# Redesigning a nanobody against a Corynebacterium DUF2218 domain-containing protein

The target is a DUF2218 domain-containing protein from Corynebacterium: MLYSHALVLTQRPARYGKQMAAHFAHKLETSWDGEMGTLLFVGRGKDCDDPRFAYEGTAVVTMTCVEQGLDIVIDAPEELLSRFEGVVVRHLVRFGASEDLAVTFEQKQRAE

The starting nanobody, numbered sequentially rather than by an antibody scheme, was: QVQLVESGGGLVQAGGSLRLSCAASGFTGSIIVMGWYRQAPGKEREFVAAILWKFGRTYYADSVKGRFTISRDNAKNTVYLQMNSLKPEDTAVYYCAVTLLFRDGRYYITTYWGQGTQVTVSS

Folding the sequences together gives this model.
């Protein structure tokens, strides 16, 4: 199964992880413990009036502080990976505009 | 291996009620969300309802809001769908889905699907 992975190089991974979790907390179940956190995206169907949730399936974005920065994994139905990559990129680039954060995802195959 | 056992489907007249249940077993990891989807003949499968396992937050498709209620029993790893005020357009095969969180060096998720239970609403 495919998943998306990015390593965001930064000296402030915890700041951005916390900021991501806080930004989405009104709409999603989120967590952040200072070093690791998650964003839980639950689709509400293609006919949902809110386009942010107009899809089928469940995605989890996992953010982990590592030595080089913020490690980000997206687990989702394959057809939704690019959608959530876009969500993460758009928000982190905006939050990290002052240090020109680069967020580049690679889709990888999970070993069985 | 993961198993989802759905029950409670059947034939009912318009305006009637049905209660579906789905029990998850044979898994490792943790349940993070369970839900219901449905597929009518000649249509794509569509979302019906979901419940987040830890705190019980619920989501519904617009077409079922106010008529369907999703609930859970954490101790039995079971999700329920109470379907009231049923309409012929609710006729479909209803599928249970469970999304599990695993840890193997890092966290990841996998979704498992039940075999489906038929719901038929006659006028």
């Amino acid at each position: 199964m495919l998943y998306s992975h990015a390593l965001v190089l930064t000296q402030r991974p915890a700041r951005y992880g916390k900021q991501m979790a806080a930004h989405f907390a009104h709409k999603l179940e989120t967590s952040w413990d200072g070093e690791m956190g998650t964003l839980l995206f639950v689709g509400r169907g293609k006919d949902c009036d809110d386009p942010r949730f107009a899809y089928e399936g469940t995605a989890v974005v996992t953010m982990t502080c590592v030595e080089q920065g913020l490690d980000i994994v997206i687990d989702a139905p394959e057809e939704l990976l690019s959608r959530f990559e876009g969500v993460v990129v758009r928000h982190l680039v905006r939050f990290g505009a002052s240090e020109d954060l680069a967020v580049t995802f690679e889709q990888k195959q999970r070993a069985e | 291996q993961v198993q989802l056992v759905e029950s409670g489907g059947g034939l009912v007249q318009a305006g009637g009620s049905l209660r579906l249940s789905c029990a998850a077993s044979g898994f490792t990891g943790s349940i993070i969300v369970m839900g219901w989807y449905r597929q009518a003949p000649g249509k794509e499968r569509e979302f019906v309802a979901a419940i987040l396992w830890k705190f019980g937050r619920t989501y519904y498709a617009d077409s079922v809001k106010g008529r369907f209620t999703i609930s859970r029993d954490n101790a039995k790893n079971t999700v329920y769908l109470q379907m009231n005020s049923l309409k012929p357009e609710d006729t479909a095969v209803y599928y249970c889905a469970v999304t599990l969180l695993f840890r193997d060096g890092r966290y990841y998720i996998t979704t498992y699907w039940g075999q489906g239970t038929q719901v038929t609403v006659s006028s």

All structures and binding changes below were predicted by computer, and none was measured experimentally.

## Mutant 1: I32N/Y59T/I109V

In the starting nanobody, Ile32 in CDR1 grazed the target's Leu40 and Val60, Tyr59 in CDR2 lay against its Val42 and Arg44, and Ile109 in CDR3 met its Ala59, Val60 and Asp75. The triple mutant was predicted to bind far worse and was dropped. It could not be placed reliably on the target. Losing nonpolar surface in all three loops may have been too much, but no single change could be blamed.

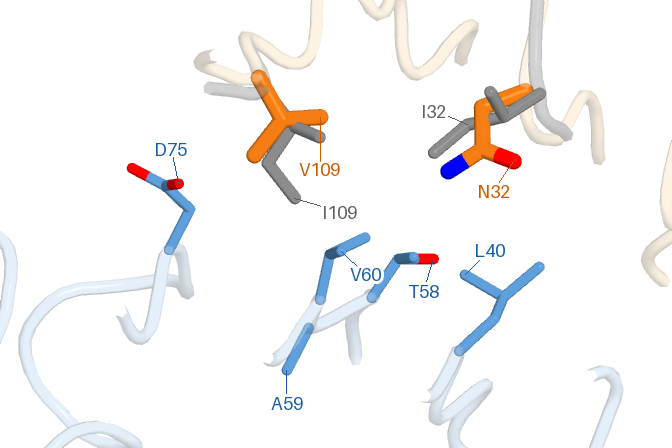
I109V and I32N, overlaid on the earlier pose near target Leu40, Val60 and Asp75, with old side chains gray, new ones orange and target residues blue. The close-ups each come from a single predicted structure, whose polar contacts are dashed; only those that persist from model to model count as bonds in the text.

## Mutant 2: T110H

Thr110 in CDR3 made only glancing contact with the target's Met1. With histidine there, predicted affinity was lower, so the starting sequence remained the working design. The ring rested more fully against Met1, which leaves the loss unexplained by the contacts.

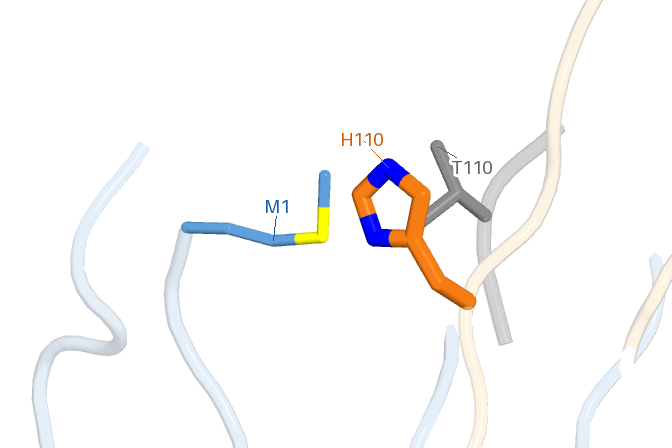
T110H beside target Met1.

## Mutant 3: L52M/Y59W/I109N

Leu52 in CDR2 touched the target's Glu29 and Leu40. It was replaced along with Tyr59 and Ile109, the neighbors of target Val42 and Val60. Predicted binding was greatly reduced, and the changes were discarded. No dependable complex emerged. A polar asparagine may suit the greasy Val60 poorly, though the bulky tryptophan or flexible methionine could also be responsible.

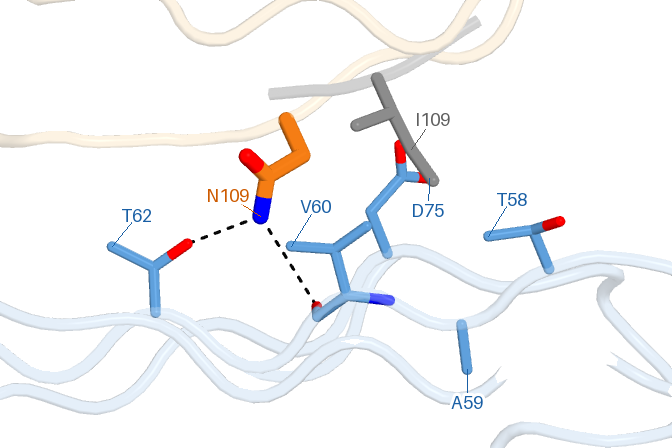
I109N among target Ala59, Val60 and Asp75.

## Mutant 4: Y59L/R106F/I109L

Arg106 in CDR3 lay against the target's Tyr3 and Val73 and formed a salt bridge with its Asp75, though it was also near the like-charged target Arg110. Changing it together with Tyr59 and Ile109 was expected to reduce affinity sharply, and the working design stood. The binding mode was again uncertain. Phenylalanine cannot form a salt bridge, which is one possible cause among the three changes.

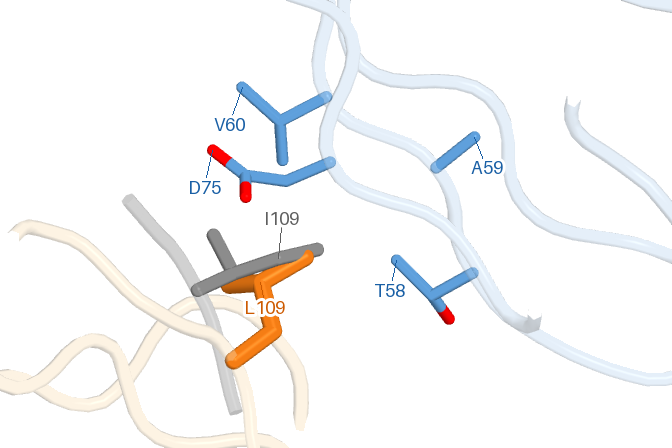
I109L near target Val60 and Asp75.

## Mutant 5: T99V/I109V/T110H

These changes all fell in CDR3, where Thr99 brushed the target's Thr58, Ile109 sat against its Ala59, Val60 and Asp75, and Thr110 skimmed its Met1. This mutant was predicted to bind far better and became the working design.

Val99 still only brushed Thr58, and His110 leaned on Met1. Val109 kept Val60 and Asp75 as neighbors and added a backbone hydrogen bond to Asp75. The shorter side chain may have let the main chain move closer, although this mutant alone could not apportion credit. Notably, it contained two changes that had appeared in rejected mutants.

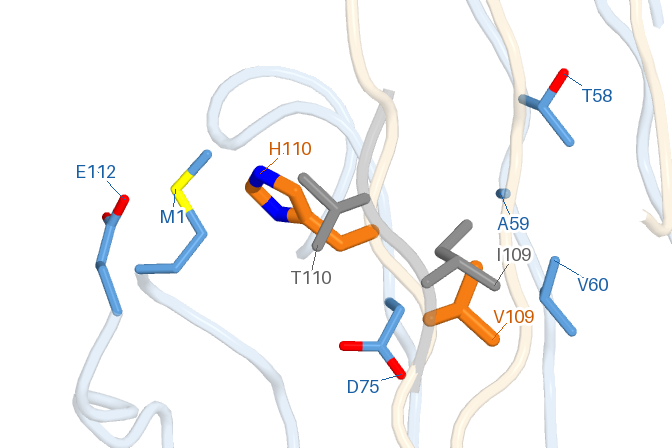
I109V and T110H with target Met1, Val60 and Asp75.

## Mutant 6: A50I/F55L/Y107I

In CDR2, Ala50 lightly touched the target's Val42 and Phe55 its Glu29, while Tyr107 in CDR3 covered target Met36 and Thr62. Predicted binding was essentially unchanged, and the changes were not kept.

Ile50 grazed Val42 and Gly43, Leu55 had no lasting partner, and Ile107 met Met36 and Thr38. The nanobody shifted, so its Val33 and Leu52 left target Leu40 for Val42, Leu52 also lost Glu29, and Tyr59 gained a hydrogen bond to target Arg44. These gains and losses may have cancelled out.

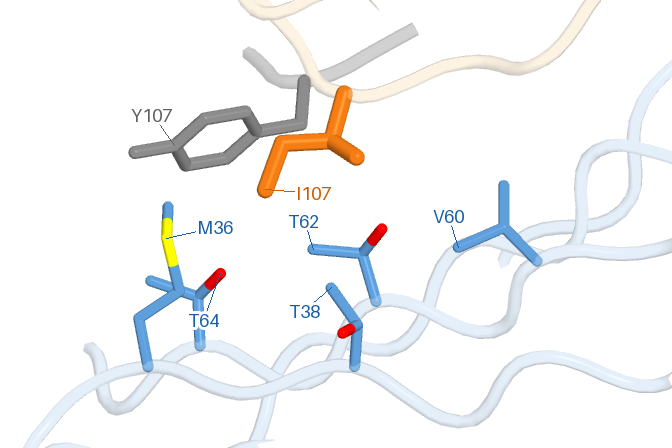
Y107I near target Met36, Thr38 and Thr62.

## Mutant 7: Y107P

Tyr107, lying over the target's Met36 and Thr62, was next changed alone. Predicted affinity was higher with proline, which was carried forward. The small ring held both contacts, and the adjacent Arg106 gained one with target His5. Proline restricts the backbone, so it may have steadied CDR3 in a shape that fits.

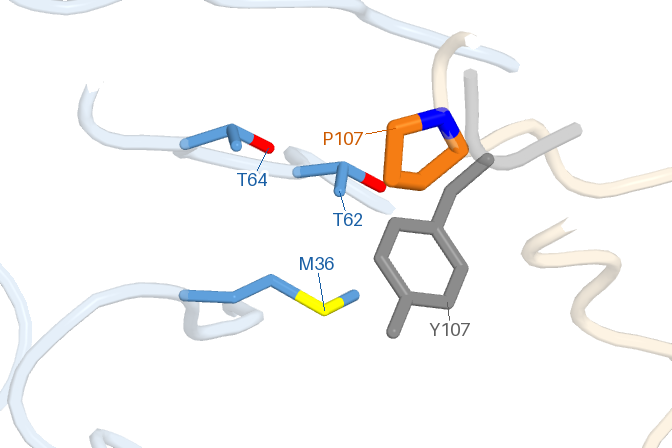
Y107P against target Met36 and Thr62.

## Mutant 8: H110D

His110 rested on the target's Met1. The aspartate version was predicted to bind worse, so histidine stayed. Asp110 still reached Met1. A negative charge may be a poor neighbor for methionine, but the contacts gave no clear explanation.

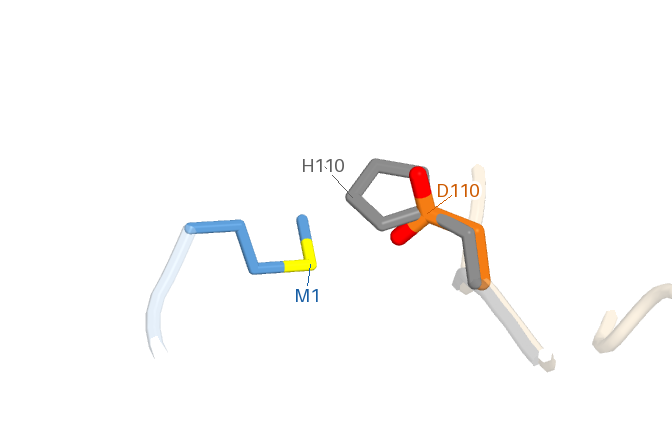
H110D next to target Met1.

## Mutant 9: I32L

In the working design, Ile32 sat against the target's Val60. Swapping it for its isomer leucine was expected to enhance affinity, and the change was kept. Leu32 reached both Leu40 and Val60 on the target, and Tyr59 gained a hydrogen bond to target Arg44. Leucine branches farther from the backbone, which probably helped it span this nonpolar patch.

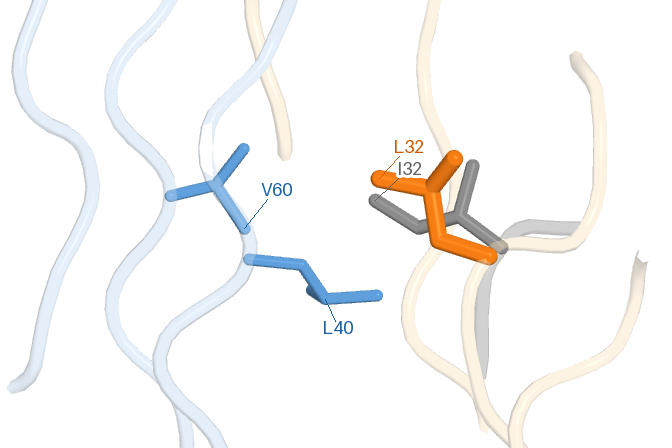
I32L with target Leu40 and Val60.

## Mutant 10: P107R

Pro107 contacted the target's Met36 and Thr62. With arginine in its place, predicted affinity was much lower, and proline was retained. Arg107 touched the same residues, but the nanobody's Leu101 and Arg103 lost Met36, and Leu32 lost target Leu40. The long, flexible side chain may have unsettled the loop and its neighbors.

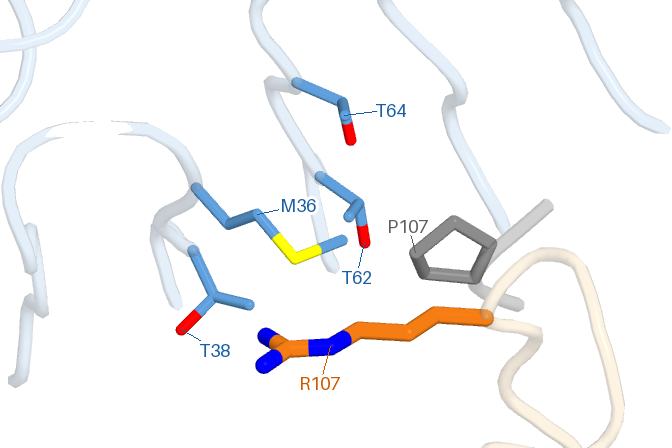
P107R near target Met36 and Thr62.

## Mutant 11: V109I

Val109 lay against the target's Val60 and Asp75, with its backbone hydrogen-bonded to the latter. Restoring the original isoleucine greatly reduced predicted binding, so valine remained.

Ile109 kept both neighbors but lost the hydrogen bond. The nanobody's Leu32, Tyr59 and Leu101 also lost interactions with target Leu40, Arg44 and Met36, respectively. One extra carbon apparently held the backbone away, suggesting that valine had contributed much of the gain in mutant 5.

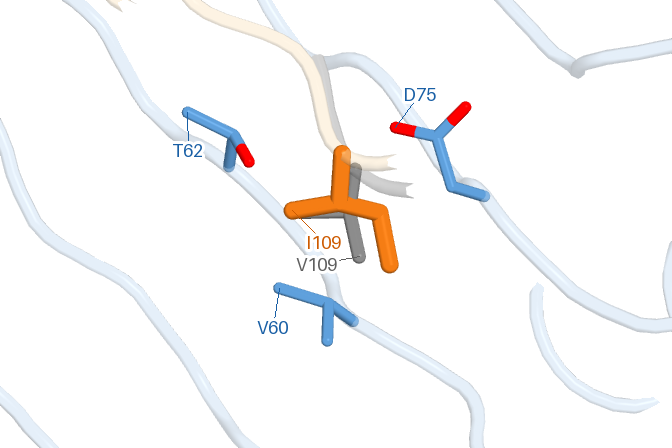
V109I beside target Val60 and Asp75.

## Mutant 12: L32Y

Leu32 spanned the target's Leu40 and Val60. Tyrosine here was predicted to bind far worse and was not adopted. It kept those contacts and added a hydrogen bond to target Thr38, while framework Phe47 picked up target Val42. However, Tyr59 lost its hydrogen bond to Arg44 and Leu101 left Met36. The ring was probably too bulky to fit without disturbing the surrounding interface.

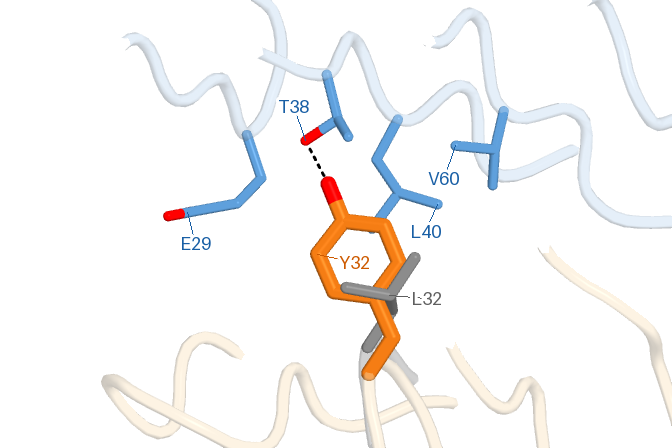
L32Y among target Thr38, Leu40 and Val60.

## Mutant 13: P107F

Pro107, the partner of target Met36 and Thr62, was changed to phenylalanine. Predicted affinity was lower, and the working design kept proline. Phe107 held only Met36, while the nanobody's Arg103 lost Met36, Arg106 lost target His5 and Tyr59 lost its hydrogen bond. Since tyrosine, arginine and phenylalanine all trailed proline, a compact, rigid residue seemed to matter more than a large surface.

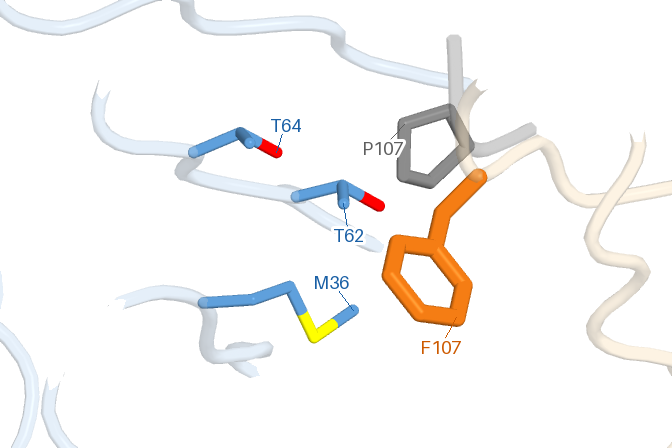
P107F near target Met36 and Thr62.

## Mutant 14: L32Y/F55Y/V109I

Leu32 and Val109 both touched the target's Val60, and Phe55 rested on its Glu29. Replacing all three was expected to reduce affinity severely, and the mutant was set aside. No trustworthy complex was obtained. L32Y and V109I had each been costly alone, so the effect of F55Y could not be judged.

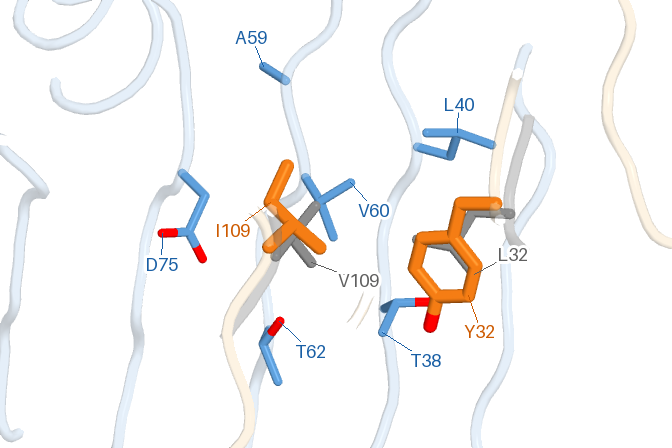
V109I and L32Y near target Leu40, Val60 and Asp75.

## Mutant 15: K54Y/Y59F/R106V

Lys54 in CDR2 grazed the target's Glu29, and Tyr59 lay against its Val42 and Arg44, hydrogen-bonding to the latter. Arg106 by now touched target His5 and Val73 and formed a salt bridge with Asp71, close to the like-charged Lys108. This mutant was predicted to bind far worse and was not kept.

Tyr54 found no stable partner. Phe59 kept its neighbors but, lacking a hydroxyl, lost the hydrogen bond, and Val106 only skimmed Asp71. Removing the salt bridge and its accompanying packing was a plausible cause, though no mutant tested that alone.

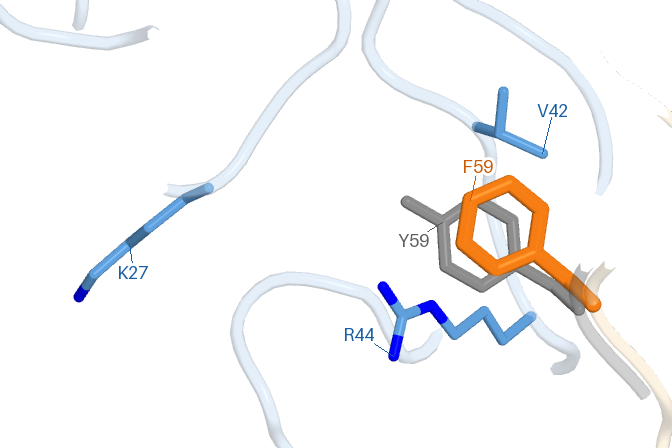
Y59F with target Val42 and Arg44.

## Mutant 16: L52I

Leu52 sat against the target's Glu29 and Leu40. With isoleucine, predicted binding was about the same, and leucine stayed. Ile52 made the same contacts, suggesting that this site accepts either shape. Tyr59 lost its hydrogen bond to target Arg44, so that bond alone was probably not decisive.

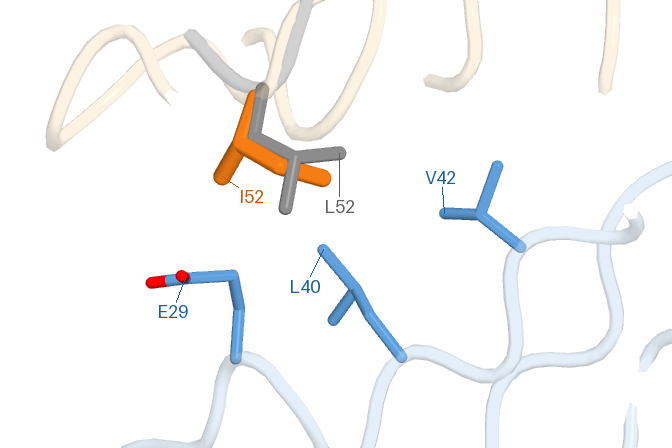
L52I beside target Glu29 and Leu40.

## What this target wants from a binder

The best design was mutant 9, carrying I32L/T99V/Y107P/I109V/T110H. It had a confidently modelled interface and was predicted to bind far better than the starting nanobody.

Its sequence was: QVQLVESGGGLVQAGGSLRLSCAASGFTGSILVMGWYRQAPGKEREFVAAILWKFGRTYYADSVKGRFTISRDNAKNTVYLQMNSLKPEDTAVYYCAVVLLFRDGRPYVHTYWGQGTQVTVSS

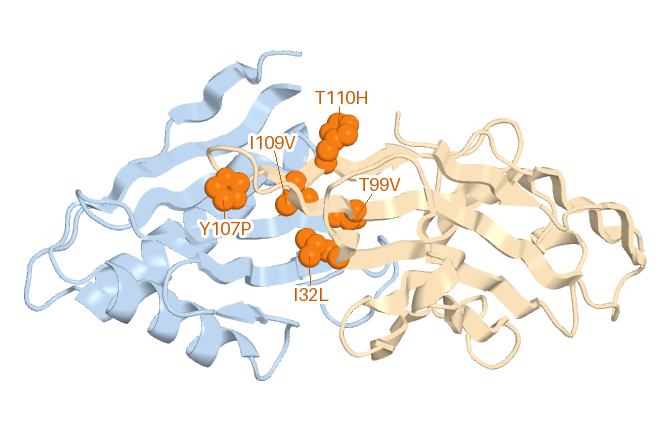
The final complex, with the target pale blue, the nanobody pale orange and the side chains that differ from the start shown as orange spheres.

The predictions favor modestly sized nonpolar side chains against the target's strands. On the nanobody, that means leucine at 32 across target Leu40 and Val60, proline at 107 over Met36 and Thr62, and valine at 109, which appears to let the backbone hydrogen-bond to Asp75. Either leucine or isoleucine suits position 52.

Arg106, paired with target Asp71, and Tyr59, against Val42 and Arg44, look worth preserving, although they were only changed in combinations. Histidine at 110 was favored over aspartate, but did not help when added alone to the starting design. The framework contacts, from Phe47 to target Arg44, Gly45 and Glu56 and from Glu44 to Lys46, were never varied.

The predictions argue against extra bulk: tyrosine at 32, arginine or an aromatic ring at 107, and even isoleucine at 109. Larger residues often kept their local contacts while costing others elsewhere in the interface.